# Minibinder replacements against bacterial ribosomal protein uL18

A phenylalanine lies on the β-sheet of uL18, a protein of the bacterial large ribosomal subunit, with a tyrosine on the neighbouring strand and polar side chains nearby. A 73-residue helical minibinder was modelled on this surface. All structures here are predictions, and every effect on binding comes from a calculated interface score, not an experiment.

Target sequence: MNLSRNKARKVKQKRLRAKSELSRAASKPRLSVFKSHANFYAQLIDDQKRVTLASVSSLKSGKYGGNVAAAKELGLLMGQKILDLKLETVAFDRNGYLYHGRVKAFADAVREKGVKF

Starting binder: EYERIFLEIIRDMIRLRQNGSERELRRVGEQYARAIRDGDFSEAERRDLREFLAWHFRNAGLPDLYREIFANQ

A model of the two together, with the target as the first chain:
């Protein structure tokens, strides 16, 4: 009886660790974007660990972020950061924006670095 | 002030996403919601700031908390 309960607890611990490891291993980072009139932002997020792995923004550059050229530059930078993290694939999160304009330019530039999504 | 608030939100929300409790995220979110409401912003700036805050809460996996915060403001 006590041995049966102890065995059940150990089996539960193994299942919880296996589930956690499987979820973390199966999770891929989410590349999320936000744009305002004058700025463009992106974050690479590990949703399981709840951490931001990389970020880029037009505000840090001090340059106008409201055009396609700025978004492309940020996409090339983010793509390089993703490669430096040894990541091949991310999930692209358009944040509800249409896939054109600055969003498309950013995404295409990230793909030019070899990142798949 | 508009751009400064964007930078402050980025710094606070990234740190709190990893290390903060849901209670702390709510407190900070309510502070920003009040600052956005009461600040000297255009309608477009206010909308951008609210959407930016929402983006951070969604990225934290807490979209319901964001809706609660703005429903009470």
């Amino acid at each position: 009886m006590n041995l049966s309960r102890n065995k059940a607890r150990k089996v539960k611990q193994k299942r919880l660790r296996a589930k956690s490891e499987l979820s973390r291993a199966a999770s891929k980072p989410r590349l999320s974007v936000f744009k305002s009139h004058a700025n463009f932002y992106a974050q690479l997020i590990d949703d399981q660990k709840r951490v931001t792995l990389a970020s880029v923004s037009s505000l840090k550059s001090g340059k106008y972020g409201g055009n396609v050229a700025a978004a492309k530059e940020l996409g090339l930078l983010m793509g390089q950061k993703i490669l430096d993290l040894k990541l091949e694939t991310v999930a692209f999160d358009r944040n509800g924006y249409l896939y054109h304009g600055r969003v498309k330019a950013f995404a295409d530039a990230v793909r030019e670095k070899g990142v798949k999504f | 002030e508009y751009e400064r608030i964007f930078l402050e939100i980025i710094r606070d929300m990234i740190r709190l996403r990893q290390n903060g409790s849901e209670r702390e995220l709510r407190r900070v979110g309510e502070q920003y919601a009040r600052a956005i409401r009461d600040g000297d912003f255009s309608e477009a700036e206010r909308r951008d700031l609210r959407e930016f805050l929402a983006w951070h809460f969604r990225n934290a996996g807490l979209p319901d908390l964001y809706r609660e915060i703005f429903a009470n403001q």

Binder helix 1 ran from the target's L59 past Y41 to R50–T52, while helix 3 covered the phenylalanine, F34. Each mutant was built on and compared with the reference, the best design up to that point. Replacements always refer to the binder.

## Helix 1 and the target's R50–T52 segment

L7I/R17K was inferior by the score. Binder L7 had rested on the target's L59, and binder R17 had hydrogen-bonded to Q43 and T52. Lysine keeps the charge but lacks arginine's broad hydrogen-bonding head. The mutant could not be placed reliably, however, so any structural explanation is uncertain.

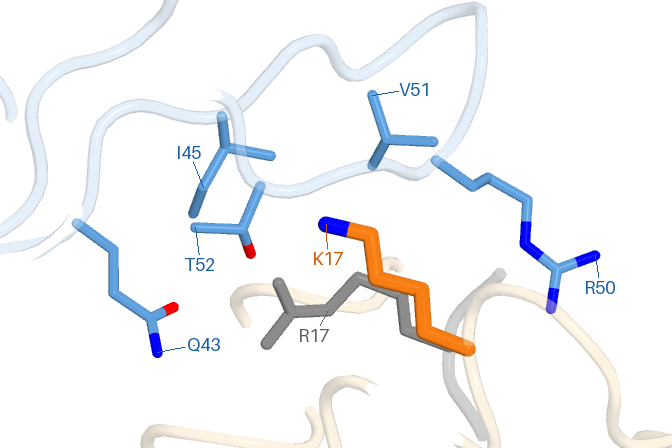
R17K overlaid on the earlier pose near target Q43 and R50–T52, with the old side chain gray, the new one orange and target residues blue. These views use one predicted model apiece and draw its polar contacts as dashes; the text goes by what most predictions agree on, which may be fewer bonds.

With E1M/E3R/I10A/Q18E, computed binding went up. Binder R3 and E18 kept their predecessors' packing on L59 and V51 and added hydrogen bonds to the target backbone at L59 and T52, respectively. A10 gave up the isoleucine's contact with target Y41, and M1 had no lasting partner. Elsewhere, binder I14 met Q43, and R58 formed a salt bridge with D93, though close to the target's positive R30. The added polar bonds may explain the gain, but no replacement was isolated. This mutant became the reference.

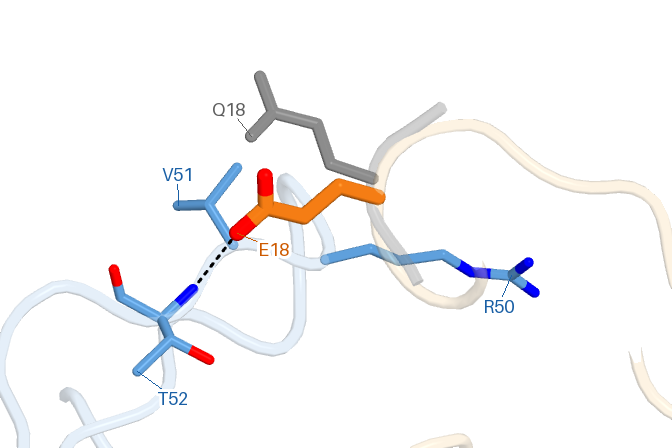
Q18E beside target R50, V51 and T52.

The calculation disfavored I14L/R58H. Binder residue 14 shifted from Q43 to T52, while H58 leaned on the target's own R17 and lost the salt bridge to D93. Histidine is shorter than arginine and mostly neutral, so the missing charge pair is a plausible cost.

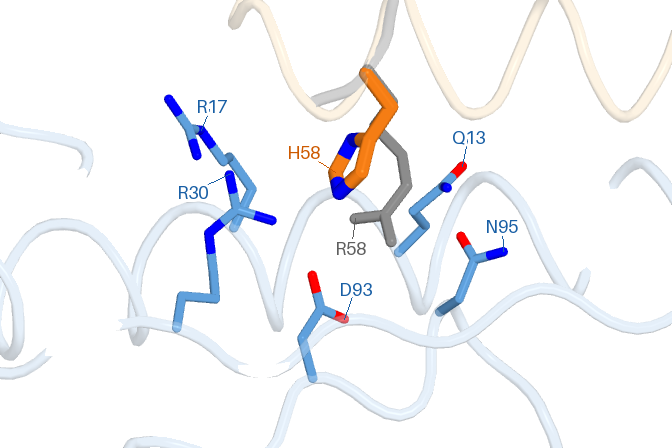
R58H with target R17, R30, D93 and N95, the old binder overlaid on the new pose.

The modelled interface deteriorated with L7M/I14V/R17Q/H56R. Binder M7 still touched L59, Q17 retained a hydrogen bond to T52 and lay against R50 and V51, and R56 gained a bond to Y41. However, the smaller V14 no longer reached Q43, and binder E18 lost its hold on V51 and T52. These losses may have outweighed the additions.

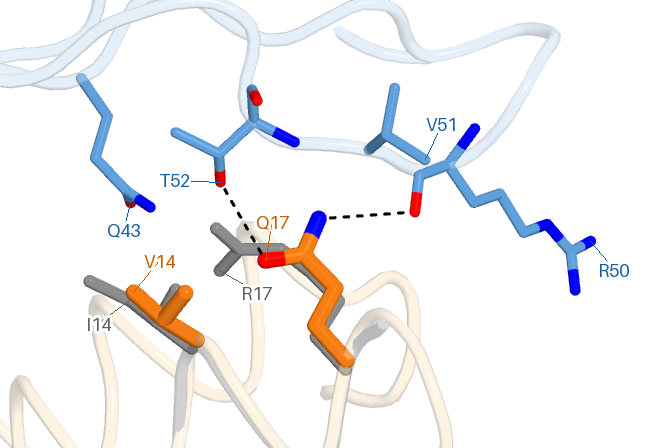
R17Q and I14V near target Q43 and R50–T52, the old binder overlaid on the new pose.

## The target's aromatic patch and polar rim

L7F/E18I/F52Y/W55L sent computed binding sharply down. Binder W55 had spread across the target's S32–F34, Y41–Q43 and N95, whereas leucine reached only F34 and N95. The binder sat differently, with Y52 bonding to Q43 instead of covering Y41, F7 on V51 and T52, and I18 on target L22. Losing the broad ring may have unseated it.

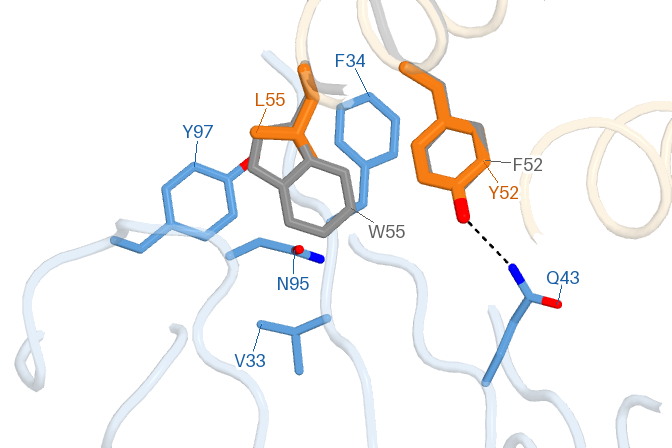
W55L and F52Y near target F34, Q43 and N95, the old binder overlaid on the new pose.

L7I/R17E/D48A/N59D was far inferior by the score. No dependable pose emerged to explain why. In the reference, binder L7 had touched L59, R17 had bonded to T52, D48 had rested on S36, and N59 had bonded to R30, S32 and Q43. Aspartate, unlike asparagine, has no side-chain hydrogen-bond donor to offer that last group.

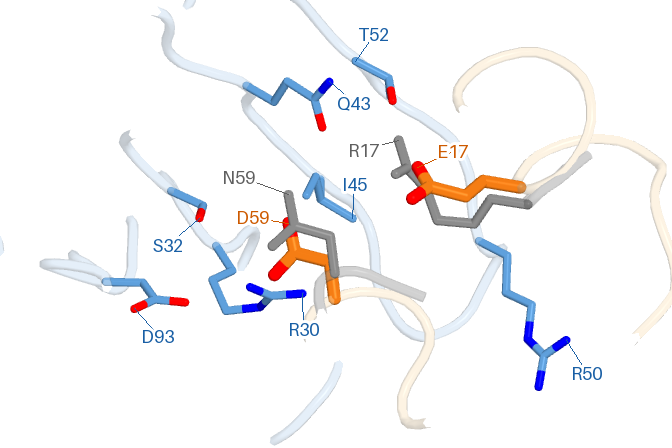
N59D and R17E overlaid on the earlier pose near target R30, S32, Q43 and T52.

For L7F/F52Y, computed binding went down. Binder F7 still lay on L59, and Y52 on F34 and Y41, so the contacts do not account for the decline. Extra bulk or a poorly accommodated hydroxyl could be responsible.

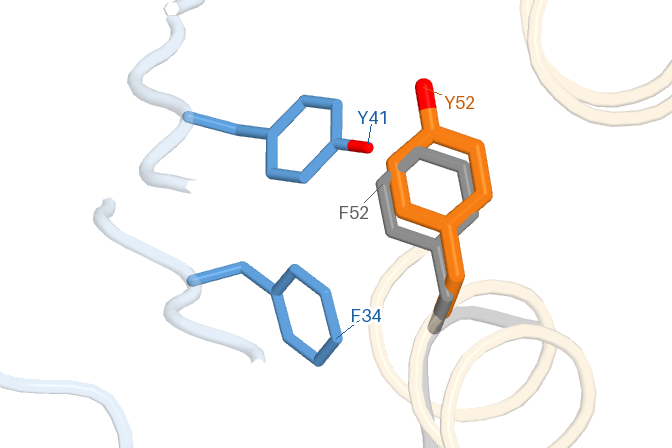
F52Y against target F34 and Y41.

A10V/W55Q/H56T/R58T was strongly disfavored by the calculation. The binder shifted, bringing V10 onto the target's F34 and Y41 and sending Q55 to Y97. Binder T56 lost the histidine's faint contact with Q43, and T58 merely grazed K12 in place of pairing with D93. A flexible amide is probably a poor substitute for a flat ring on this sheet, although the lost salt bridge could also matter.

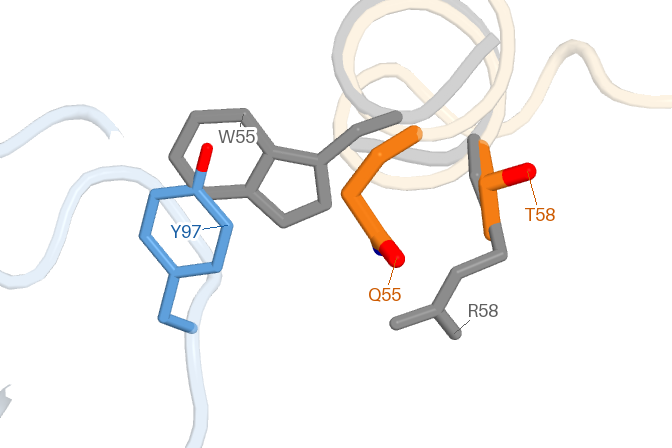
W55Q and R58T with target Y97, the old binder overlaid on the new pose.

The modelled interface deteriorated greatly with A10D/E18N/F52K/N59L, and the binder's placement was uncertain. Chemically, the replacements shortened binder residue 18, put charges at 10 and 52 near the target's aromatic patch, and removed the amide that had bonded to R30, S32 and Q43. Any of these could have contributed.

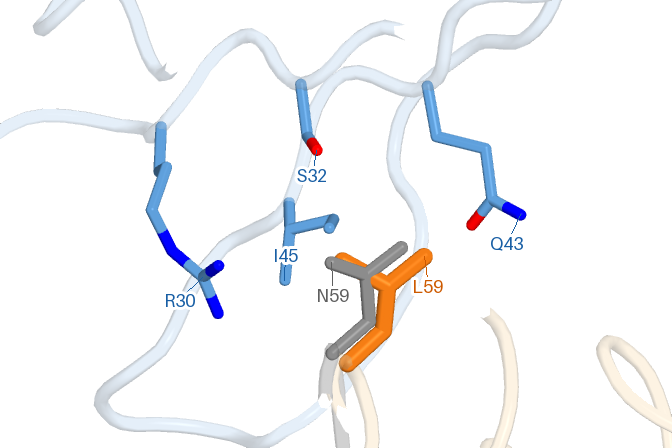
N59L near target R30, S32, Q43 and I45.

E18R/N59D was inferior by the score. Binder R18 lost the bond to the T52 backbone and only brushed the target's K49–V51, where positive charges may have repelled it. D59 formed a salt bridge with R30 and kept a bond to S32, but lost Q43 and sat near the negative D93. With opposite target charges so close together, a neutral amide may fit more easily.

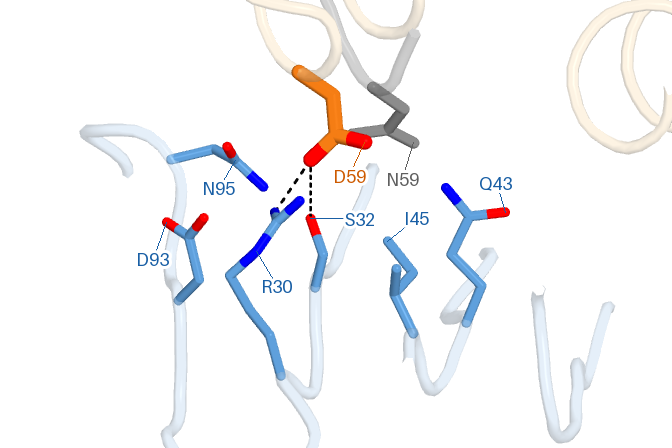
N59D among target R30, S32, Q43 and D93.

## Helix 3 across the target's sheet

Computed binding fell steeply with I14L/E18T/F52V/W55H. Binder V52 touched F34 but no longer Y41, and H55 left the tryptophan's site for N95–Y97. In this altered pose, binder L14 lay on S32 and F34, and T18 reached K19 and L22. Shrinking both large aromatics probably left too little surface to hold the original arrangement.

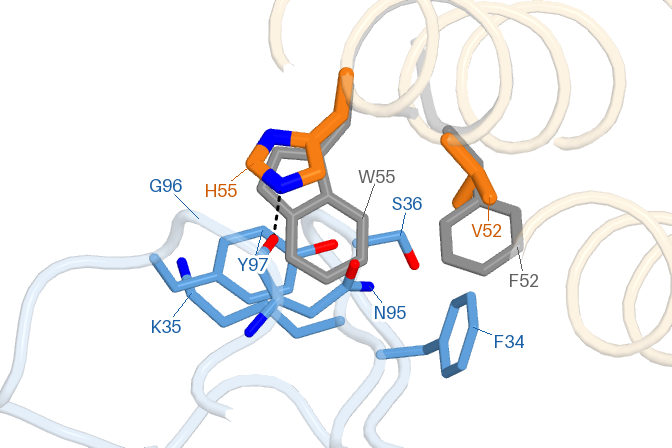
W55H and F52V near target F34 and N95–Y97, the old binder overlaid on the new pose.

The calculation favored W55F/L62Y. Binder F55 covered nearly the same target residues as tryptophan, including F34 and Y41, without the hydrogen bonds to S32 and V33. Those bonds were apparently dispensable when a hydrophobic ring remained. Y62 reached R50, though only lightly. Elsewhere, binder Y2 bonded to N39, D48 bonded to S36 and I14 moved to T52, while E18 lost its bond to the T52 backbone. Neither replacement was tested alone, and both entered the reference.

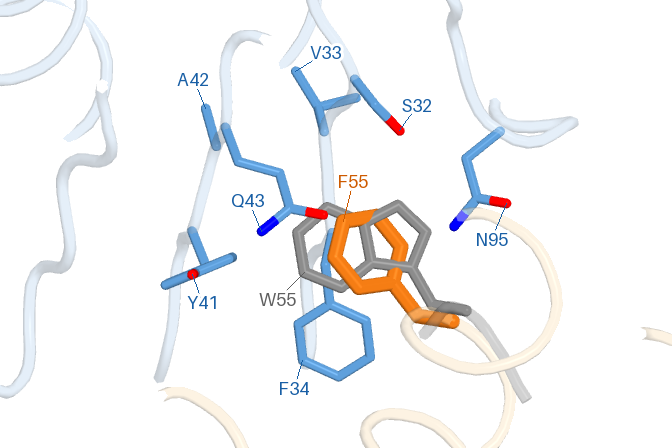
W55F over target S32–F34, Y41–Q43 and N95.

R47Q/E51D left computed binding essentially unchanged, and the reference was kept. Binder residue 47 had no persistent partner before or after, and the shorter D51 still touched target F34, suggesting some tolerance at this edge.

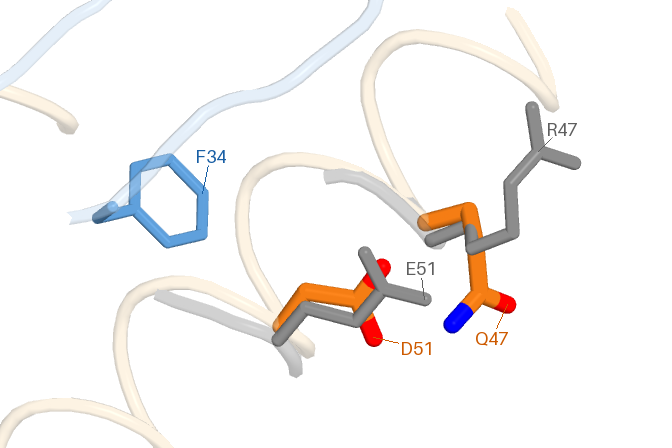
E51D and R47Q with target F34.

## The flanks of the site

The modelled interface improved with R17F/D48E. Binder F17 gave up arginine's hydrogen bonds to Q43 and T52 but nestled against I45, R50 and V51, with a backbone bond to R50. A ring plausibly suits these aliphatic surfaces, and it brings no positive charge near R50. The longer E48 kept the bond to S36 and also reached N39. Binder E18 regained the T52 backbone, while N59 lost its bond to Q43. Either replacement could have driven the gain, and the pair became the reference.

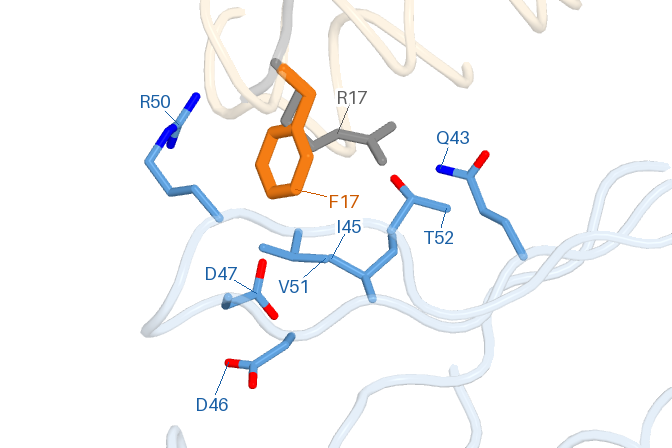
R17F beside target Q43, I45 and R50–T52.

Y2H/I14A/E51K/F52Y was far inferior by the score. Binder H2 lost the bond to N39 and A14 fell short of T52, although K51 and Y52 kept their predecessors' aromatic partners. Binder F6, A10 and E18 also lost contacts with F34, Y41 and the T52 backbone, respectively, which suggests that helix 1 loosened along its length.

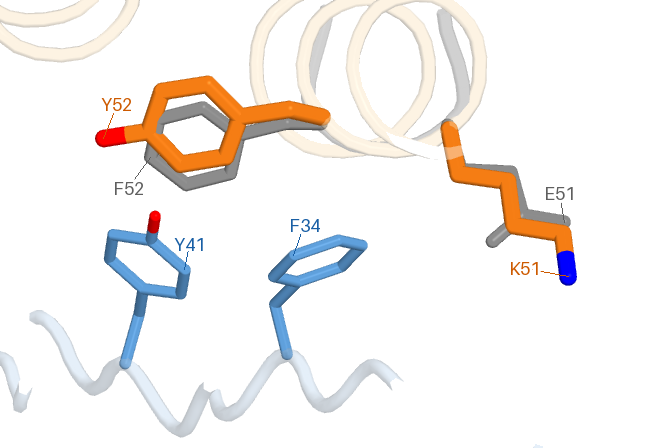
F52Y and E51K beside target F34 and Y41.

With I14V/E18L, computed binding dropped substantially. Binder V14 still touched T52, but L18 only skimmed R50 and V51, and its side chain could not hydrogen-bond to the T52 backbone. Binder E48 also let go of N39. Removing the glutamate is a plausible cause, though valine's smaller size may have contributed.

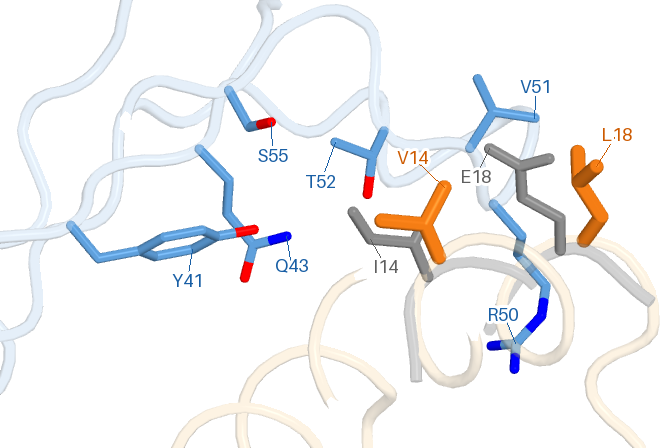
I14V and E18L near target Q43 and R50–T52.

## What the target wants

The best design combined E1M/E3R/I10A/Q18E, W55F/L62Y and R17F/D48E. It was far superior to the start by the score, and its interface was predicted with confidence.

Final binder: MYRRIFLEIARDMIRLFENGSERELRRVGEQYARAIRDGDFSEAERRELREFLAFHFRNAGYPDLYREIFANQ

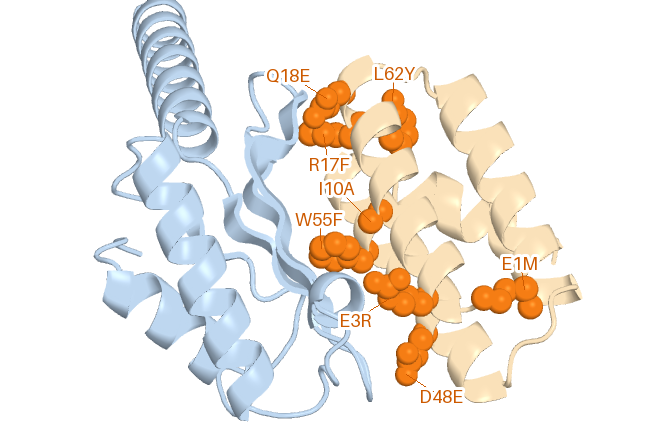
The final complex, with the target pale blue, the binder pale orange and side chains that differ from the start as orange spheres.

The predictions favor hydrophobic rings at binder positions 6, 52 and 55 over the target's F34 and Y41, with phenylalanine sufficient at 55. They also favor a ring at binder 17 against I45, R50 and V51, and isoleucine at 14 beside T52.

Around this core, the favored binder residues were polar: Y2 toward N39, R3 toward the L59 backbone, E18 toward the T52 backbone, E48 toward S36 and N39, R58 toward D93, and a neutral N59 toward R30 and S32.

Most of these preferences are inferred from combined replacements. On that evidence, the predictions argue against leucine, glutamine or histidine at binder 55, departures from phenylalanine at 52, smaller side chains at 14, and loss of E18, R58 or N59.